# Mutating a nanobody against a WYL domain-containing protein

The target is a WYL domain-containing protein from Pseudomonas.

Target sequence: MELIADVHPQIATLLRETPLSHQQDLSDLPSEDWKRLHAKVPLDRETLWWIFGLNDNIRVHAPQVWVDEIRQRLRSMQAFYLEACPA

Starting nanobody, numbered sequentially along the chain: QVQLQESGGGLVQPGGSLRLSCTASESSAIIFAMGWYRQISGKERELVARIRRPGSPTDYSDSVKGRFTITRDNTKNTVYLQMNSLKRGDTAVYYCNAALLYNNEALNIWGQGTQVTVSS

The predicted pose of the binder on its target:
């Protein structure tokens, strides 16, 4: 399964030294210091939980099933902690 | 303040076995890689074995392949190095190393080192 995501510069530094897989690519993004990550990773819950642990240091674009699950969890968390979203 | 707690090591005869362990002190740390490097007297520190996340792929130096096995405890931030068929050339200080994210900070940390001595 291919993970496509944007990662914080600190995460990019770790990934450069310890790639997720042999088929990993990190490339620049226009007008920001985050990096675009492409890597083959297992499609399983352990990997998804690892991604969740990176919290707001990662923006996941693919696979769509993970994007959808992240959105679902954020909706639930928002309902718990945020009554209004003024900002 | 993540620290590595190392254990194992000691004196063993050629052909013997030892098991090292290393635990990252903060369970909330997100591990990218953990493993061991060793420093043989008079040489620079070299990779011995490393286990990565996600998926737990492993890397071994050629000098230990088939003799050493690195594994991870799925329930905590602990790794083990099983060292079999030890040789005099394996005598070294073994340092646990971890690459991790803790409190939104990327860290590369080292243990204090564990002496392994193989002699008859």

All structures, and all judgments of how a mutation affects binding, are computed rather than measured.

## The CDR2 edge

Trial 1 makes R50N+R52V in the starting nanobody, the first template. Binder Arg50 grazes target Glu17 and Thr18, while Arg52 hydrogen-bonds to the backbone of target Pro19. The prediction is that the pair greatly weakens binding. No reliable complex emerges. Valine's side chain cannot donate a hydrogen bond, which may contribute.

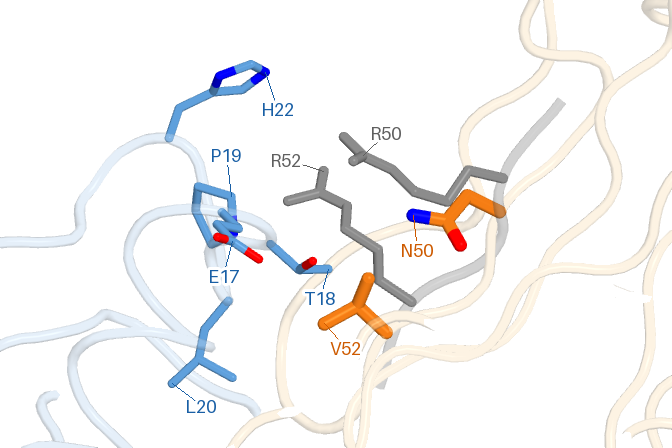
R50N+R52V near target Glu17, Thr18 and Pro19, with old side chains gray, new ones orange and target residues blue. Throughout, dashed lines are the polar contacts of just the one model drawn; a bond that most other predictions lack is treated as absent in the text.

Trial 2, R52K+G55Y, replaces the same Arg52 and a glycine that skims target Pro42. The computed verdict is unfavorable. The binder cannot be placed with confidence; lysine may miss the backbone bond, or tyrosine may crowd the loop.

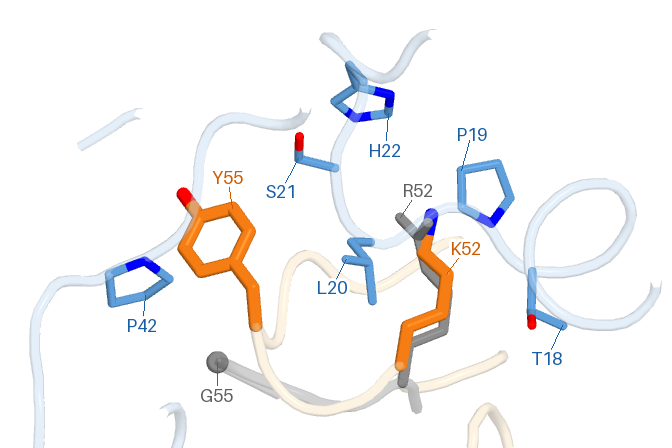
R52K+G55Y near target Thr18, Pro19 and Pro42.

## CDR1 and CDR3 against the helices

Trial 3, I30V, shortens a CDR1 residue resting on target Trp50, Gly53 and Leu54. It is predicted to bind more tightly and becomes the template. Val30 retains target Trp50 and Gly53, while binder Pro54 leaves target Leu20. These contacts do not explain the gain.

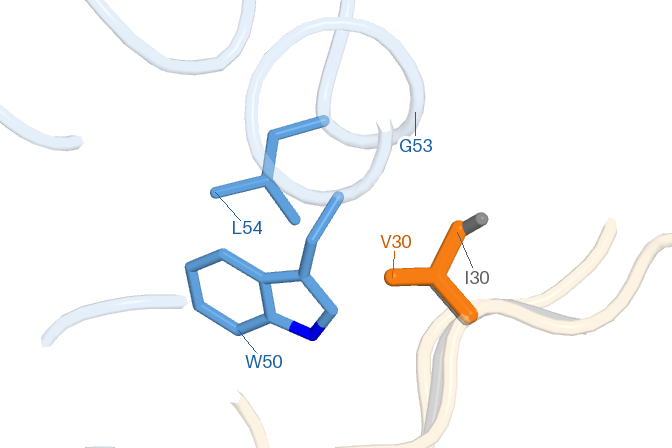
I30V beside target Trp50, Gly53 and Leu54.

Trial 4 makes A106P+L107Q in CDR3. Binder Ala106 lies against target Gln10 and Leu14, its backbone hydrogen-bonded to Gln10; binder Leu107 only brushes Leu14. The pair is expected to weaken binding. Pro106 keeps the packing but loses the bond, plausibly because proline lacks an amide hydrogen. Gln107 makes no lasting contact, and binder Leu101 leaves target Leu54.

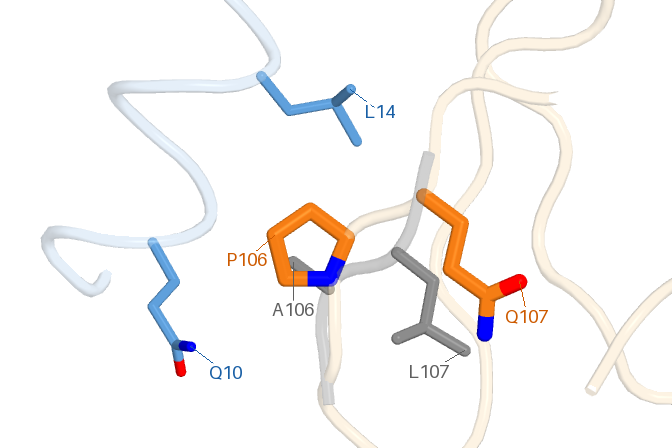
A106P+L107Q beside target Gln10 and Leu14.

Trial 5, F32M, replaces a CDR1 ring nestled among target Ile11, Leu14, Leu15, Trp50 and Leu54. The modelled verdict is strongly unfavorable. Met32 loses Leu15 and Leu54, although binder Arg53 gains contact with target Glu46. A slender, flexible chain probably fills this hydrophobic pocket less completely than a ring.

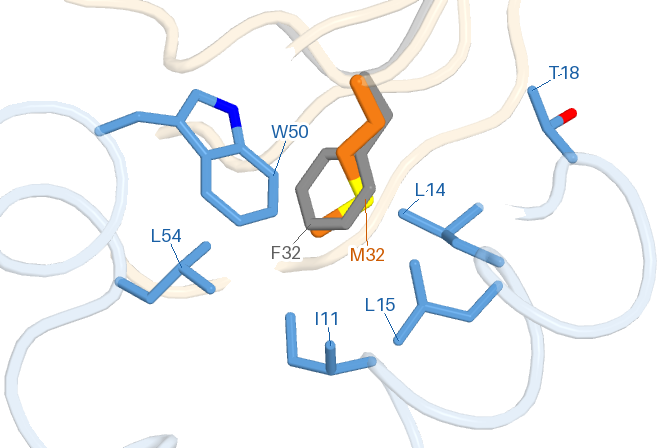
F32M among target Ile11, Leu14, Leu15, Trp50 and Leu54.

Trial 6, A99R, lengthens a CDR3 residue that scarcely reaches target Leu14. Predicted binding is tighter, and the mutation joins the template. Arg99 lies against target Glu17 and forms a salt bridge with it, suggesting that a long side chain recruits surface alanine cannot reach. Binder Arg50 also bonds to that glutamate's backbone, and Pro54 regains target Leu20.

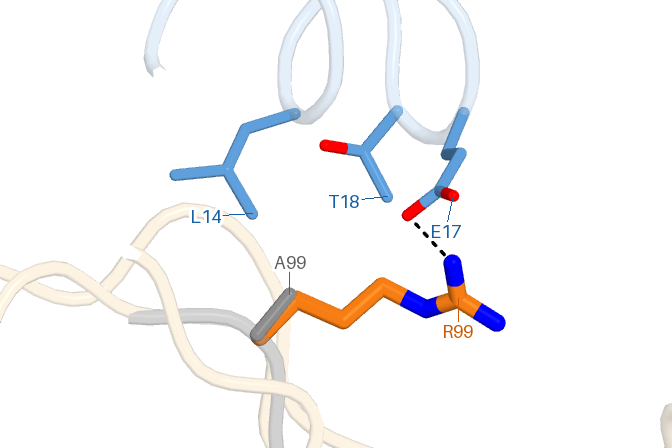
A99R beside target Leu14, Glu17 and Thr18.

## Around target Thr18 and Trp50

Trial 7 makes R52T+R53F. Binder Arg52 touches target Thr18 and bonds to Pro19, while binder Arg53 leans on target Trp50. The prediction is that binding weakens. Thr52 keeps only the Thr18 contact, Phe53 merely grazes target Leu20 and Trp50, and binder Arg50 loses its bond to Glu17. Lost hydrogen bonds to the target backbone are a plausible cause.

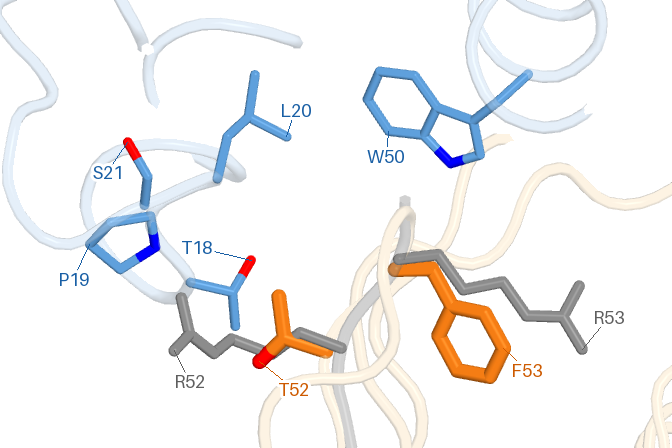
R52T+R53F near target Thr18, Pro19, Leu20 and Trp50.

Trial 8 makes A33L+P54Q. Binder Ala33 sits against target Thr18, and Pro54 against target Leu20, Thr47 and Trp50. The computed verdict is strongly unfavorable, with no dependable binding geometry. Leucine may overfill the space at Thr18, or polar glutamine may suit a largely hydrophobic patch poorly.

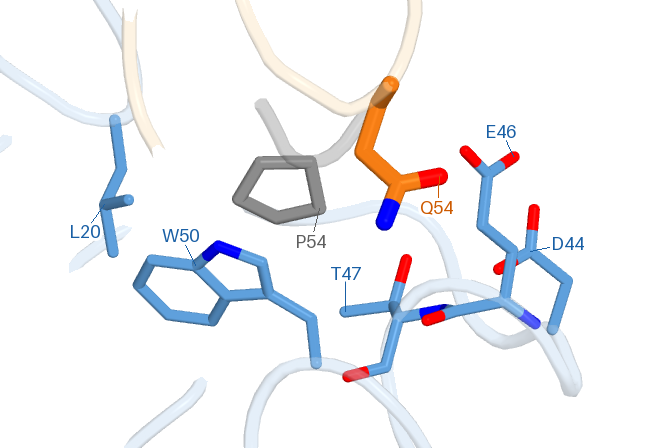
P54Q laid onto the earlier design's pose, near target Leu20, Thr47 and Trp50.

Trial 9, F32L, again replaces the ring held between the target helices bearing Leu14 and Trp50. Binding is predicted to be far looser than the template's, and no convincing complex forms. Together with the methionine result, this suggests that hydrophobicity alone is insufficient: the pocket seems to need phenylalanine's size and flat shape.

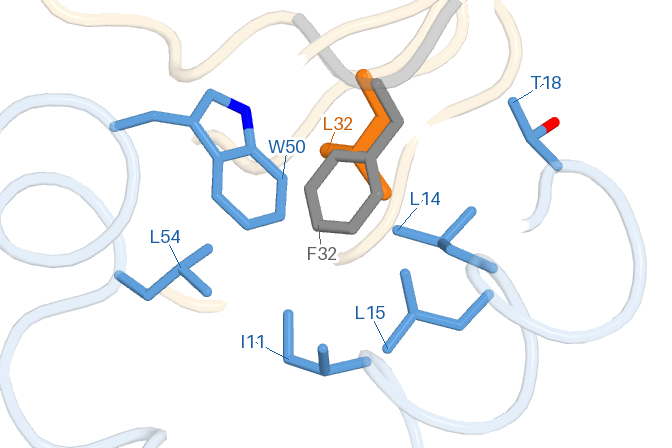
F32L among target Ile11, Leu14, Leu15, Trp50 and Leu54.

Trial 10, I31F, changes a CDR1 residue whose backbone hydrogen-bonds to target Trp50. The mutation is expected to leave binding about the same, and the template keeps isoleucine. Phe31 makes the same bond, so the side chain probably matters little to this contact.

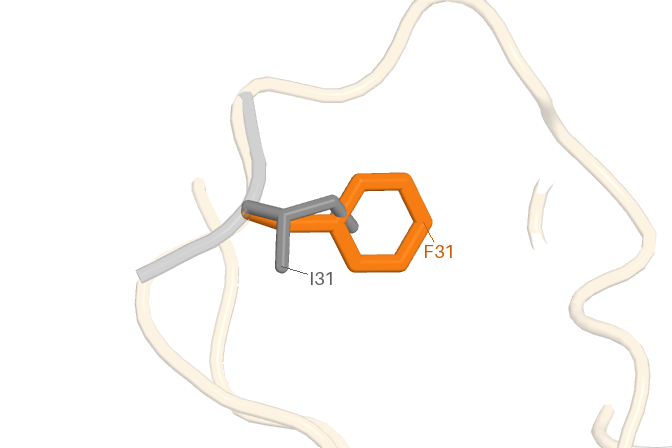
I31F, with no target residue close enough to be drawn.

Trial 11, R99N, replaces the arginine paired with target Glu17. The modelled verdict is unfavorable. Asn99 only skims target Leu14, Glu17 and Thr18. It cannot form a salt bridge and is apparently too short to compensate through packing.

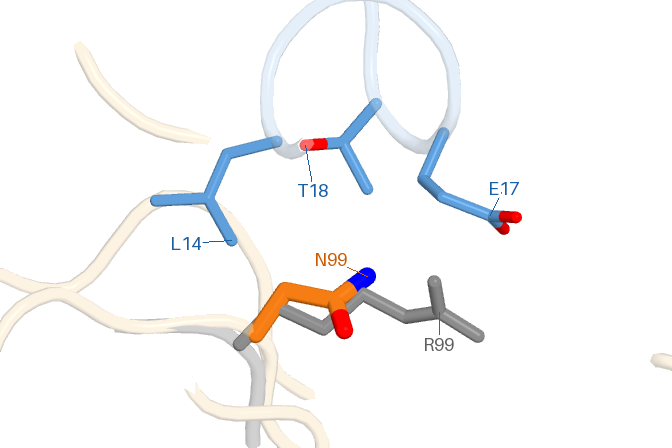
R99N beside target Leu14, Glu17 and Thr18.

Trial 12, R53F+R99N, changes the arginines contacting target Trp50 and Glu17, respectively. Predicted binding is looser than the template's. Phe53 makes only glancing contacts, and Asn99 rests on target Leu14. Binder Arg50 loses its bond to Glu17 and Pro54 leaves target Leu20. A new salt bridge from binder Lys76 to target Glu46 seemingly cannot offset the losses.

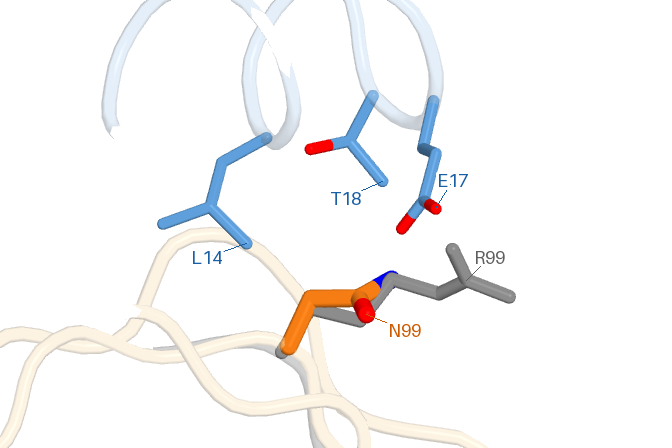
R99N in trial 12, near target Leu14, Glu17 and Thr18.

Trial 13 makes V30F+R99L. Binder Val30 contacts target Trp50 and Gly53, and Arg99 pairs with target Glu17. The prediction is that binding weakens sharply. No trustworthy pose results. Phenylalanine may be too bulky against the helix, and leucine forfeits the salt bridge, but their effects cannot be separated.

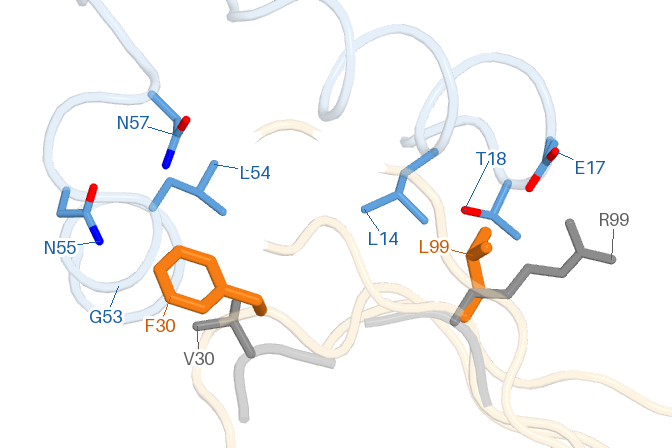
V30F+R99L laid onto the earlier design's pose, near target Glu17, Gly53 and Leu54.

Trial 14, A33L+P54S, alters the alanine on target Thr18 and the proline on target Leu20, Thr47 and Trp50. The computed verdict is strongly unfavorable, again without a reliable complex. A33L is shared with trial 8, making crowding a suspect, but both trials also put a polar residue at binder position 54.

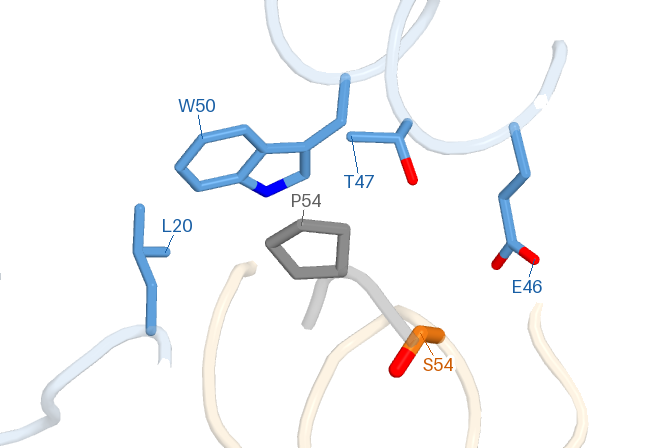
P54S laid onto the earlier design's pose, near target Leu20, Thr47 and Trp50.

## The CDR2 and CDR3 flanks

Trial 15, P54I+P57E, changes that same proline and another that just brushes target Leu20. The pair is predicted to bind more tightly and enters the template. Ile54 keeps target Leu20, Thr47 and Trp50, while Glu57 reaches target Ser21 and His22, bonding to the latter's backbone. Elsewhere, target Glu46 trades a salt bridge with binder Arg72 for a hydrogen bond with binder Asn74. Preserved hydrophobic packing plus wider loop contact may explain the gain, though neither mutation is tested alone.

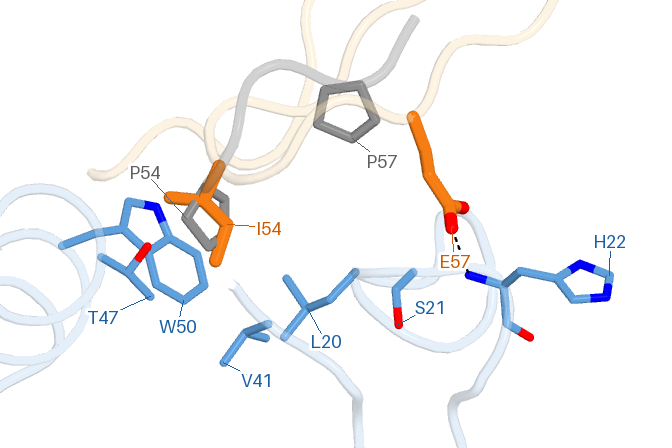
P54I+P57E near target Leu20, Ser21, His22, Thr47 and Trp50.

Trial 16, S56G, trims a CDR2 residue with no persistent target contact. Binding is expected to stay about the same, and serine is retained. Gly56 likewise makes no stable contact, and shifts elsewhere, including a new bond from binder Asp59 to target His22 and the loss of Asn74's bond, appear to balance.

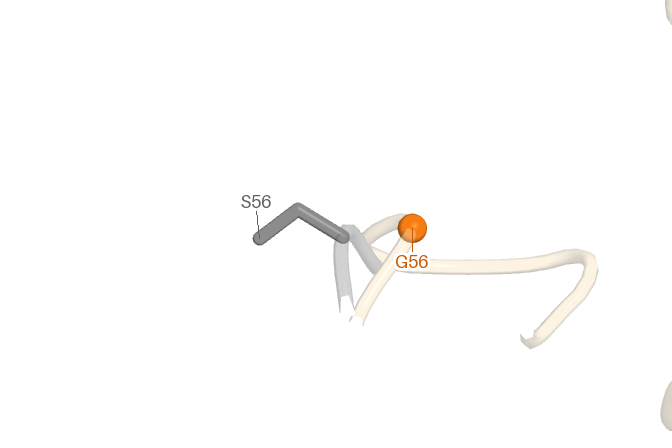
S56G, with no target residue near enough to be drawn.

Trial 17 makes R99W+N104L in CDR3. Binder Arg99 forms the salt bridge with target Glu17, and Asn104 hydrogen-bonds to target Asn57. The modelled verdict is favorable, and both mutations join the template. Trp99 spreads over target Leu14, Glu17 and Thr18, Leu104 meets target His8 and Asn57, and Ala106 gains target Thr13. Broader packing seems to outweigh the lost polar interactions, although the credit cannot be divided.

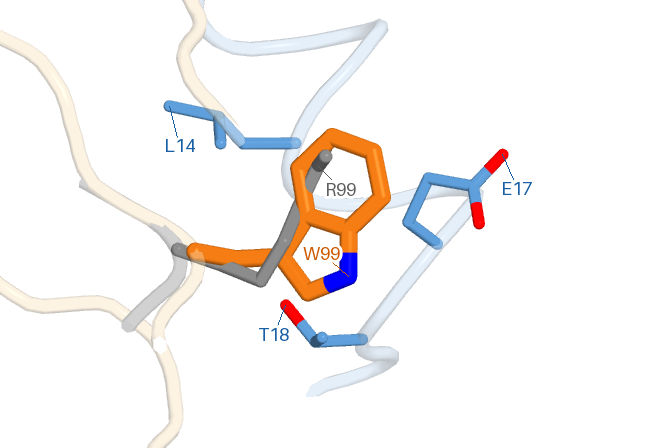
R99W beside target Leu14, Glu17 and Thr18.

Trial 18, R52Q+R53V, replaces the arginine engaging target Thr18 and Pro19 and its neighbor on target Trp50. Predicted binding is looser than the template's. Both new residues only graze those partners, and binder Glu57 leaves target Ser21, although Arg72 regains target Glu46. The shorter side chains probably lack the necessary reach.

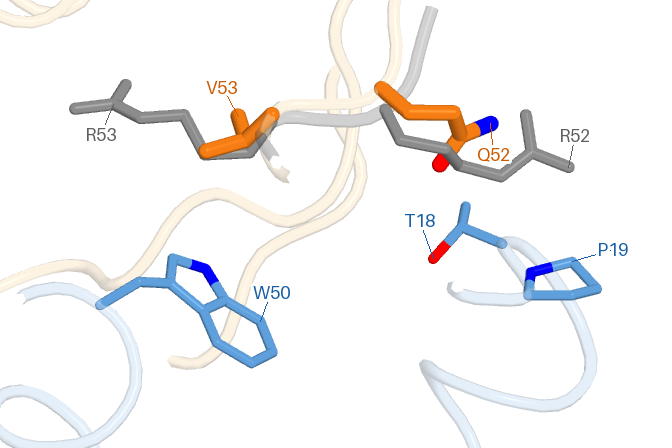
R52Q+R53V near target Thr18, Pro19 and Trp50.

Trial 19, A106T, enlarges the alanine lying against target Gln10, Thr13 and Leu14. The prediction is that it weakens binding. Thr106 keeps the backbone bond to Gln10 and adds further hydrogen bonds, but no longer packs against that residue. Close fit may matter more here than extra polar bonds, which must compete with water.

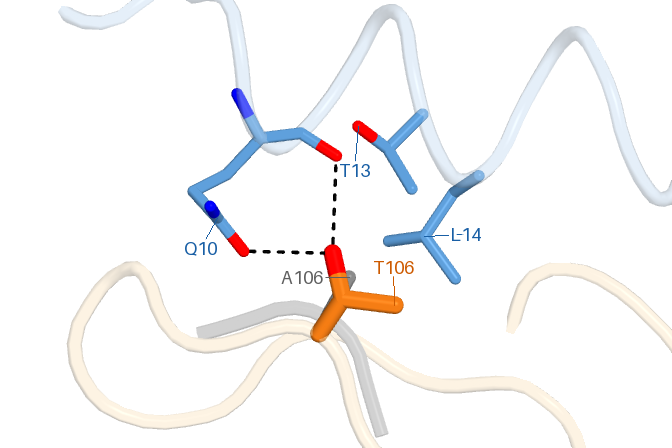
A106T beside target Gln10, Thr13 and Leu14.

## The whole interface

The best design is the template from trial 17, carrying I30V+P54I+P57E+R99W+N104L. It is predicted to bind far better than the starting nanobody, and its interface is modelled with confidence.

Final sequence: QVQLQESGGGLVQPGGSLRLSCTASESSAVIFAMGWYRQISGKERELVARIRRIGSETDYSDSVKGRFTITRDNTKNTVYLQMNSLKRGDTAVYYCNAWLLYNLEALNIWGQGTQVTVSS

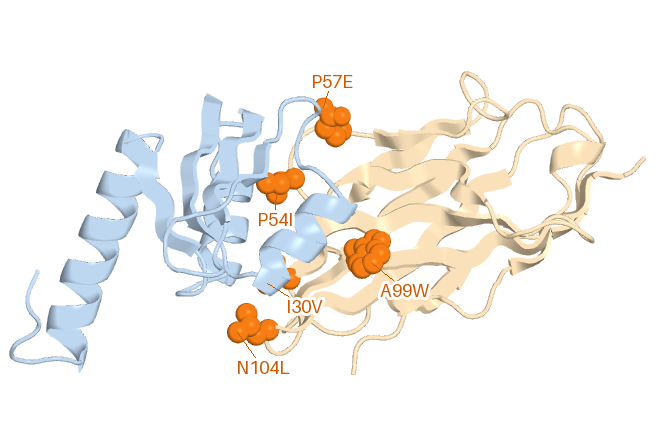
The final complex, with the target pale blue, the binder pale orange and side chains that differ from the start as orange spheres.

The predictions favor a hydrophobic center, with binder Phe32 filling the pocket between target Leu14 and Trp50, a compact valine at position 30 and a nonpolar residue such as isoleucine at 54. Binder position 99 does best with a large side chain reaching target Glu17: arginine helps, and tryptophan together with Leu104 helps further. Along the target loop, the predictions favor binder Arg52 bonded to the Pro19 backbone, with Arg53 beside it on target Trp50, and Glu57, tested only with Ile54, reaching target His22.

They disfavor methionine or leucine at binder position 32, asparagine at 99 and replacements for Ala106. Combinations that remove Arg52, put a ring at 30, or pair leucine at 33 with a polar residue at 54 also fare poorly. Binder positions 31 and 56 tolerate the mutations tried, without predicted benefit.